The target was a MaoC-like domain-containing protein from Alphaproteobacteria.

Target sequence: MNAVTADRRHFEDLVVGETINLGSTLVTKEMIISFAREFDPFPFHLDEAAAKRSLLGGLASSGWQTAALTLRLLGDSFLSKIASAGGLGFSDLKWKKPVMKGDTIWATATIAELRRSRHHPNWGIVSIDLDVKNQNGQPVMSMRLANLVETRSPEDGMQAQPEQPYDVEQGGAA

Starting binder, a 72-residue minibinder: SDEKKREKALQDMKNIAEALKKVKKKKKKNGGDDEDADEAIKKLLKAIFDLAKKYGLDEEANQLFEEVASSN

The predicted pose of the binder on its target:
Amino acid sequence: MNAVTADRRHFEDLVVGETINLGSTLVTKEMIISFAREFDPFPFHLDEAAAKRSLLGGLASSGWQTAALTLRLLGDSFLSKIASAGGLGFSDLKWKKPVMKGDTIWATATIAELRRSRHHPNWGIVSIDLDVKNQNGQPVMSMRLANLVETRSPEDGMQAQPEQPYDVEQGGAA
Amino acid sequence: SDEKKREKALQDMKNIAEALKKVKKKKKKNGGDDEDADEAIKKLLKAIFDLAKKYGLDEEANQLFEEVASSN
């Protein structure tokens, strides 16, 4: 269990504004087709000739594949190095430009917000802005992702607050 | 020394960025569908960011990437 057994950065060790270089990945034809067969089987993700006739102009990765590859980069470079306790979701996902066969994407994470959970005094919540570009520096995707992170200690004097009738705070039970 | 190693890493990153510009230019001249160029671009970018991570040169890597991106 990586989150409970390693000496990792905890909530108190994180700093708003910190930027992390997540690295890059090459998006090959084989990757595009394999993902599309499983998850997003449109002709412009499966058939290069059909894709060339489409508005995309060539074989393109599913936007969901771009998100999945970005999550892998985030996991390897950041989430595995903090006391992560699970994902809470994302917001403001934008696919800004198609990722084409042969593109290399690379990603940056910025810690946008930090707050302690109102329901779980031993957990905090990190909000992370993800920005993804291709090899030509063109933005291809952005989103804000929220993740639970363990605290080293509960905040002194903190009392549990009543849940709102609709959960506007992402309080994950993992 | 660590200062000497960091200076060499920065020079290596600059040399790799120049190679990257050349591969991107060659790929464009070949009509944009060049799997060998794609693999080379991936490896050169990874090399820059690996050196940057190891020697604390992330800001310099970002500057070099922006320079490479604008070379189209």

Every structure and every ranking of binding described here was computed, and none has been tested by experiment.

Trial 1 made the swap K27R in helix 1 of the binder. The starting design, which was the current lead, had no reliable predicted placement on the target, so what Lys27 touched could not be said. Predicted affinity fell, and the lead stayed as it was. Arg27 had no dependable placement either. Both side chains are positively charged, so charge alone does not explain the drop.

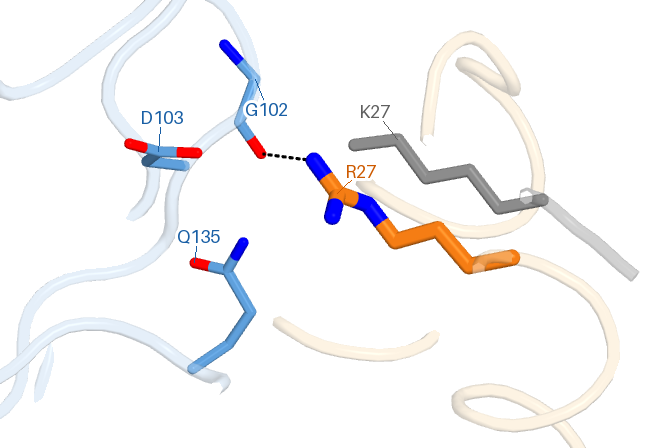
Close-up of K27R, with the old side chain in gray, the new one in orange and target residues Gly102, Asp103 and Gln135 in blue. Throughout, dashed lines are the polar contacts of just the one model drawn; a bond that most other predictions lack is treated as absent in the text.

Trial 2 took the same lead and swapped another helix 1 lysine, K24R. Lys24 had no contacts that could be trusted. The swap was predicted to be tolerated, with binding about level, and it was not carried forward. Arg24 could not be placed with confidence. The retained positive charge may be why little changed.

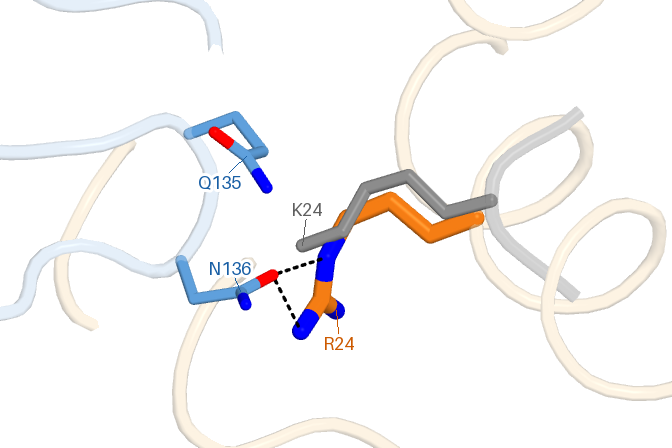
Close-up of K24R, with target residues Gln135 and Asn136 drawn.

Trial 3 moved to helix 3 with D58W, replacing a small acid with a large aromatic side chain. The partners of Asp58 were unknown. The swap was predicted to impair binding, and the lead was kept. Trp58 gained no dependable contacts, so the models leave the cause open.

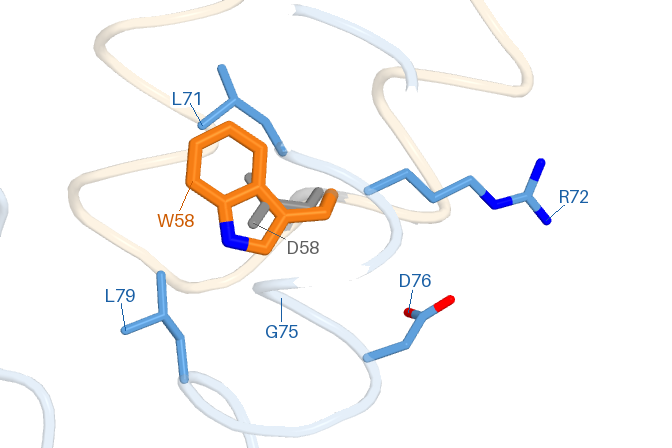
Close-up of D58W, the old binder laid onto the new pose, with target residues Leu71, Arg72, Gly75, Asp76 and Leu79 drawn.

Trial 4 made the same kind of exchange in helix 2, D38W. Asp38, too, had no trustworthy contacts in the lead. The modelled interaction got weaker, and the swap was dropped. No firm placement emerged for Trp38. Its much greater bulk may have been hard to accommodate, though no contact shows this.

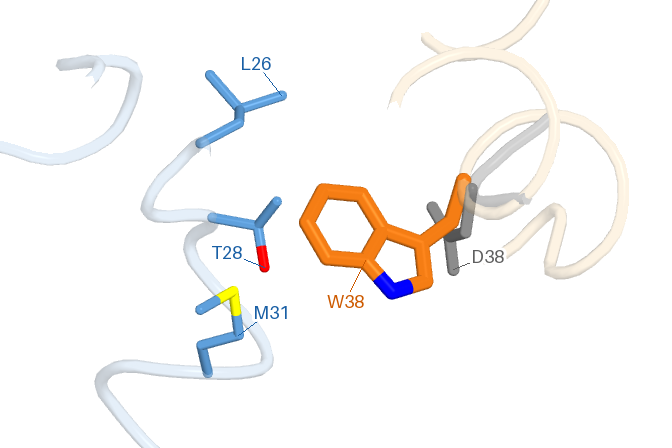
Close-up of D38W, the old binder laid onto the new pose, with target residues Leu26, Thr28 and Met31 drawn.

Trial 5 reversed a charge in helix 3 with E66K. Nothing could be said about what Glu66 touched. The change was computed to be unfavorable, and the lead stood. Lys66 had no reliable contacts, so whether the new positive charge met repulsion remains unknown.

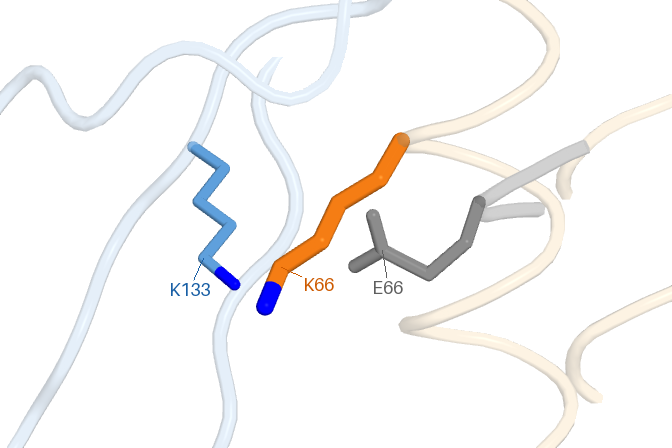
Close-up of E66K, with target residue Lys133 drawn.

Trial 6 returned to position 27 in helix 1, this time with K27E, which turned a positive charge negative. Lys27 still had no known partner. Predicted affinity fell, and the lysine was kept. Glu27 was not placed reliably. The lost positive charge may have mattered, but it cannot be the whole story at this position, since K27R kept that charge and also fell.

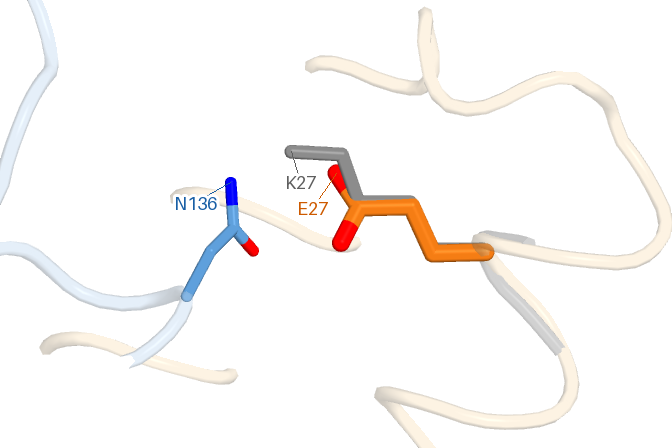
Close-up of K27E, the old binder laid onto the new pose, with target residue Asn136 drawn.

Trial 7 tested D58G, which stripped position 58 in helix 3 of its side chain. Asp58 remained without an assigned contact. The swap was predicted to be damaging, and the lead did not change. Gly58 brought no dependable pose. Glycine also tends to loosen helices, which is one possible reason.

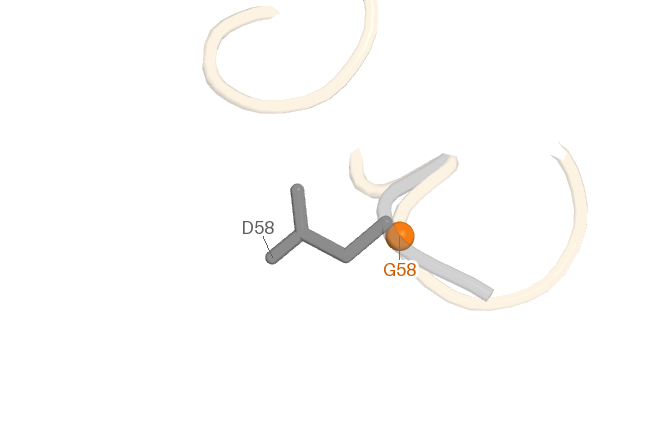
Close-up of D58G, the old binder laid onto the new pose, with no target residue close enough to be drawn.

Trial 8 combined L45Y + K53L + F65L, the first two in helix 2 and the third in helix 3. None of the three original residues had a contact that could be relied on. Together the swaps weakened the modelled interaction, and none was kept. The new side chains had no firm placement, and the trial cannot show which of them did the harm.

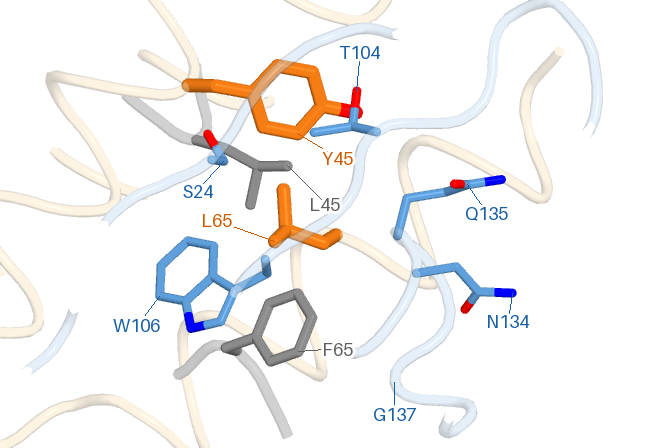
Close-up of L45Y and F65L, with target residues Ser24, Thr104, Trp106, Asn134, Gln135 and Gly137 drawn.

Trial 9 made the swap I41M in helix 2, trading a branched greasy side chain for a longer, flexible one. What Ile41 touched was unclear. Binding was predicted to be impaired, and isoleucine stayed. Met41 could not be placed reliably. Both residues are hydrophobic, so shape is a likelier cause than polarity.

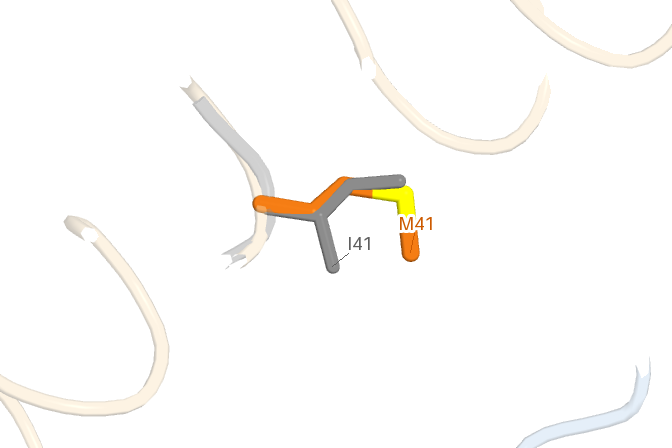
Close-up of I41M, the old binder laid onto the new pose, with no target residue close enough to be drawn.

Trial 10 joined K42I + L45W in helix 2 with A69M in helix 3, making all three positions greasier or bulkier. The lead offered no dependable contacts for Lys42, Leu45 or Ala69. The set was computed to be unfavorable and was discarded. No reliable pose followed, and the blame cannot be divided among the three.

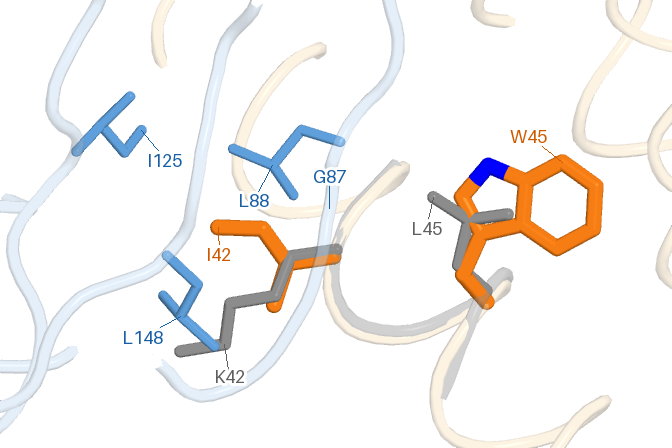
Close-up of K42I and L45W, the old binder laid onto the new pose, with target residues Gly87, Leu88, Ile125 and Leu148 drawn.

Trial 11 combined D38E + K42E in helix 2 with E66D in helix 3. Two of these swaps kept an acid while changing its length, and the other reversed a charge. The contacts of all three old residues were unknown. Predicted affinity fell, and the lead was retained. With no trustworthy placement for the new side chains, their separate effects stayed hidden.

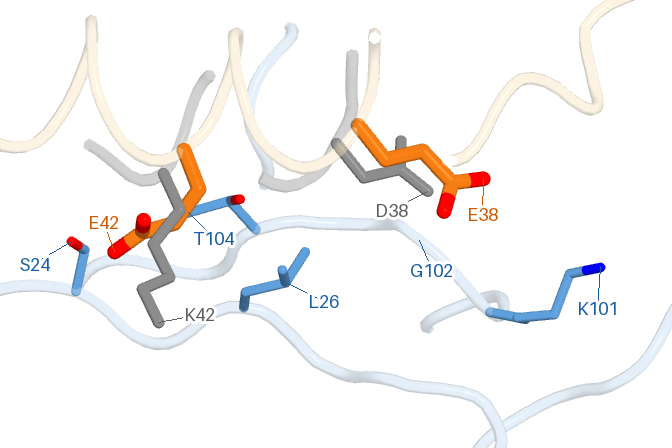
Close-up of D38E and K42E, with target residues Ser24, Leu26, Lys101, Gly102 and Thr104 drawn.

Trial 12 brought together K24E in helix 1, D38Y in helix 2 and N72H in the loop at the end of the chain. None of the replaced residues had an established partner. The combination was predicted to be disadvantageous, and the lead held. The models gave no dependable pose, so neither the reversed charge nor the added aromatic rings can be singled out.

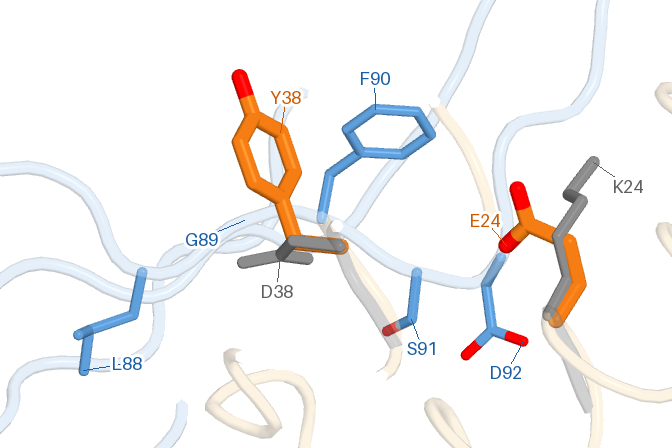
Close-up of D38Y and K24E, the old binder laid onto the new pose, with target residues Leu88, Gly89, Phe90, Ser91 and Asp92 drawn.

Trial 13 made the single swap K42H in helix 2. Lys42 had no reliably modelled contact. Predicted affinity rose by a large margin, and the design with His42 became the current lead. The binder now had a confident placement, with His42 against the target's Thr25 and Leu26. A compact aromatic ring probably suits this partly greasy spot better than a long charged chain.

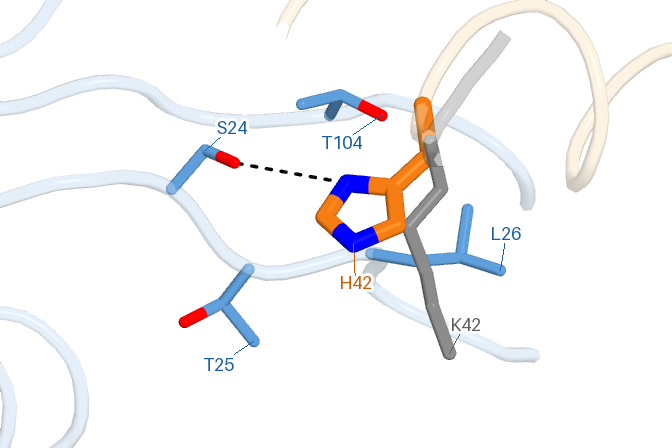
Close-up of K42H, with target residues Ser24, Thr25, Leu26 and Thr104 drawn.

Trial 14 tested D38N on that new lead. Asp38, in helix 2, lay against the target's Gly102. The swap was predicted to be tolerated, leaving binding about level, and aspartate was kept. Asn38 held the same contact, while the binder's Phe49 gained one with the target's Asn21. Asparagine is close to aspartate in size, which may explain why losing the charge mattered little.

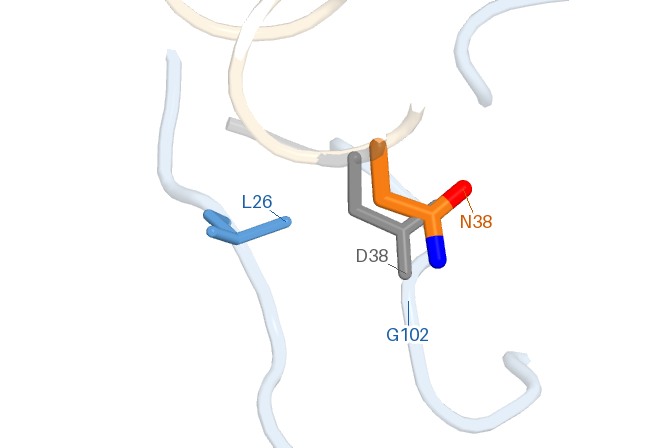
Close-up of D38N, with target residues Leu26 and Gly102 drawn.

Trial 15 combined K24L + K27R in helix 1 with N72Q in the terminal loop. In the lead, Lys24 hydrogen-bonded to the target's Asn136, Lys27 had no lasting target contact, and Asn72 only grazed Asn136. Binding was predicted to improve, and all three swaps were carried forward. Leu24 now rested against Gln135, and Arg27 formed a salt bridge with Asp103 and a hydrogen bond to the backbone of Gly102. Gln72 made no steady contact, and Phe49 again reached Asn21. The pairing of Arg27 with an acid is a plausible source of the gain, but the three swaps were not separated.

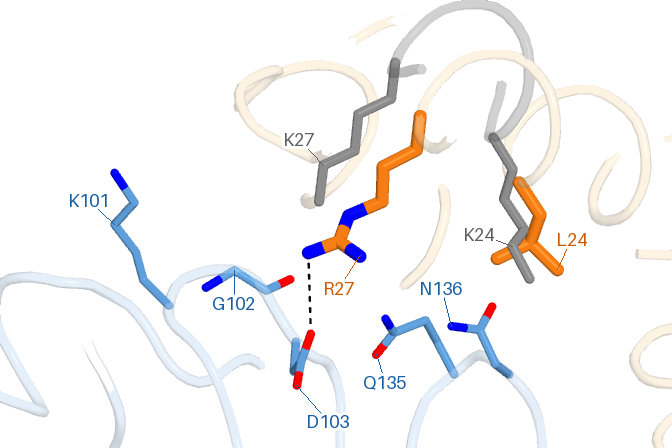
Close-up of K27R and K24L, with target residues Lys101, Gly102, Asp103, Gln135 and Asn136 drawn.

Trial 16 made the swap F65M in helix 3. Phe65 lay against the target's Trp106, Gln135 and Gly137. The swap was predicted to be advantageous, and Met65 joined the current lead. Met65 itself kept only the contact with Trp106. Elsewhere, Lys53 gained a hydrogen bond to Ser77 and was no longer close to the like-charged Lys81, while Asp58 came to rest against Asn21. These changes away from position 65 may account for the gain better than methionine's own contact does.

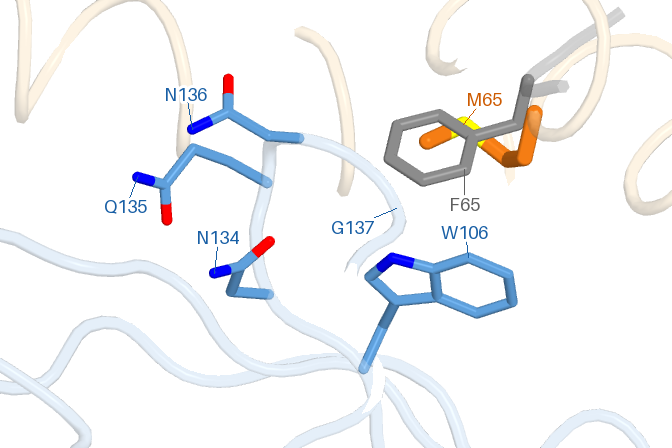
Close-up of F65M, with target residues Trp106, Asn134, Gln135, Asn136 and Gly137 drawn.

Trial 17 combined I41V + F49V in helix 2 with D58E in helix 3. Ile41 sat against Gln135. Phe49 covered Asn21 and Trp106, and its backbone hydrogen-bonded to Asn21. Asp58 also hydrogen-bonded to Asn21 and lay against it. The modelled interaction became far weaker, and the lead was kept. Val41 held its contact with Gln135, but Val49 touched only Gly23, and Glu58 made only slight contact with Asn21. The loss of hold on Asn21 and Trp106 is the likely reason, though the share due to each swap is unknown.

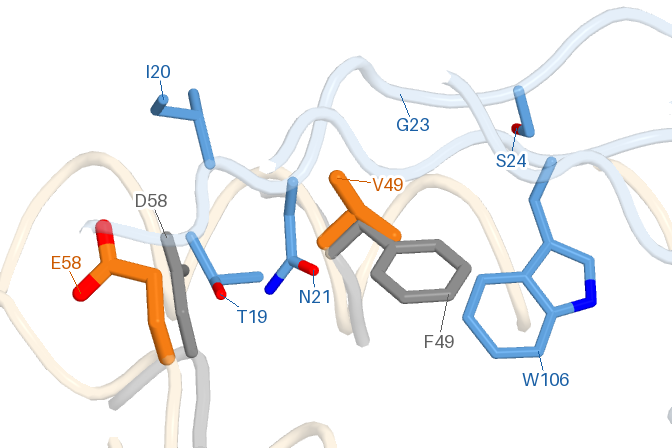
Close-up of F49V and D58E, with target residues Thr19, Ile20, Asn21, Gly23, Ser24 and Trp106 drawn.

The best design overall was the lead from trial 16, which carried K24L + K27R + K42H + F65M + N72Q and was predicted to bind far better than the starting design. Its sequence: SDEKKREKALQDMKNIAEALKKVLKKRKKNGGDDEDADEAIHKLLKAIFDLAKKYGLDEEANQLMEEVASSQ

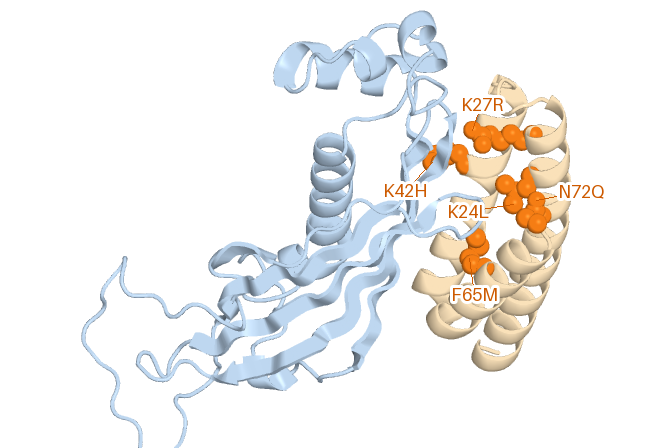
The whole final complex, with the target in pale blue, the binder in pale orange and the side chains that differ from the start as orange spheres.

For this target, the predictions favor a binder whose second helix carries much of the interface. Position 42 has the clearest lesson: histidine against Thr25 and Leu26 brought a large predicted gain on its own, while isoleucine and glutamate appeared only in combinations that fell. Position 38, beside Gly102, favors a small polar side chain. Aspartate and asparagine ranked alike, tryptophan alone was worse, and tyrosine and glutamate fell in mixed sets.

Around Asn21 and Trp106, the predictions favor keeping Phe49 and Asp58. Tryptophan and glycine at 58 each fell alone, whereas the valine at 49 and the glutamate at 58 were tested only together. Ile41 and Leu45, both against Gln135, are best left as they are, although only I41M was tested alone. Met65 is favored against Trp106, and Lys53 is worth keeping for Ser77.

In helix 1, Arg27 suits the acidic Asp103, but its benefit depended on context: the same swap fell on the starting design and rose only alongside K24L + N72Q. Glutamate at 27 is best avoided. Leucine at 24 is promising but unproven by itself. Asp33, in a loop, formed a salt bridge with Lys101 in the final model and was never varied, so keeping it is the cautious choice. So is keeping Glu66, which made no listed contact with the target, yet whose replacement by lysine was predicted to weaken binding.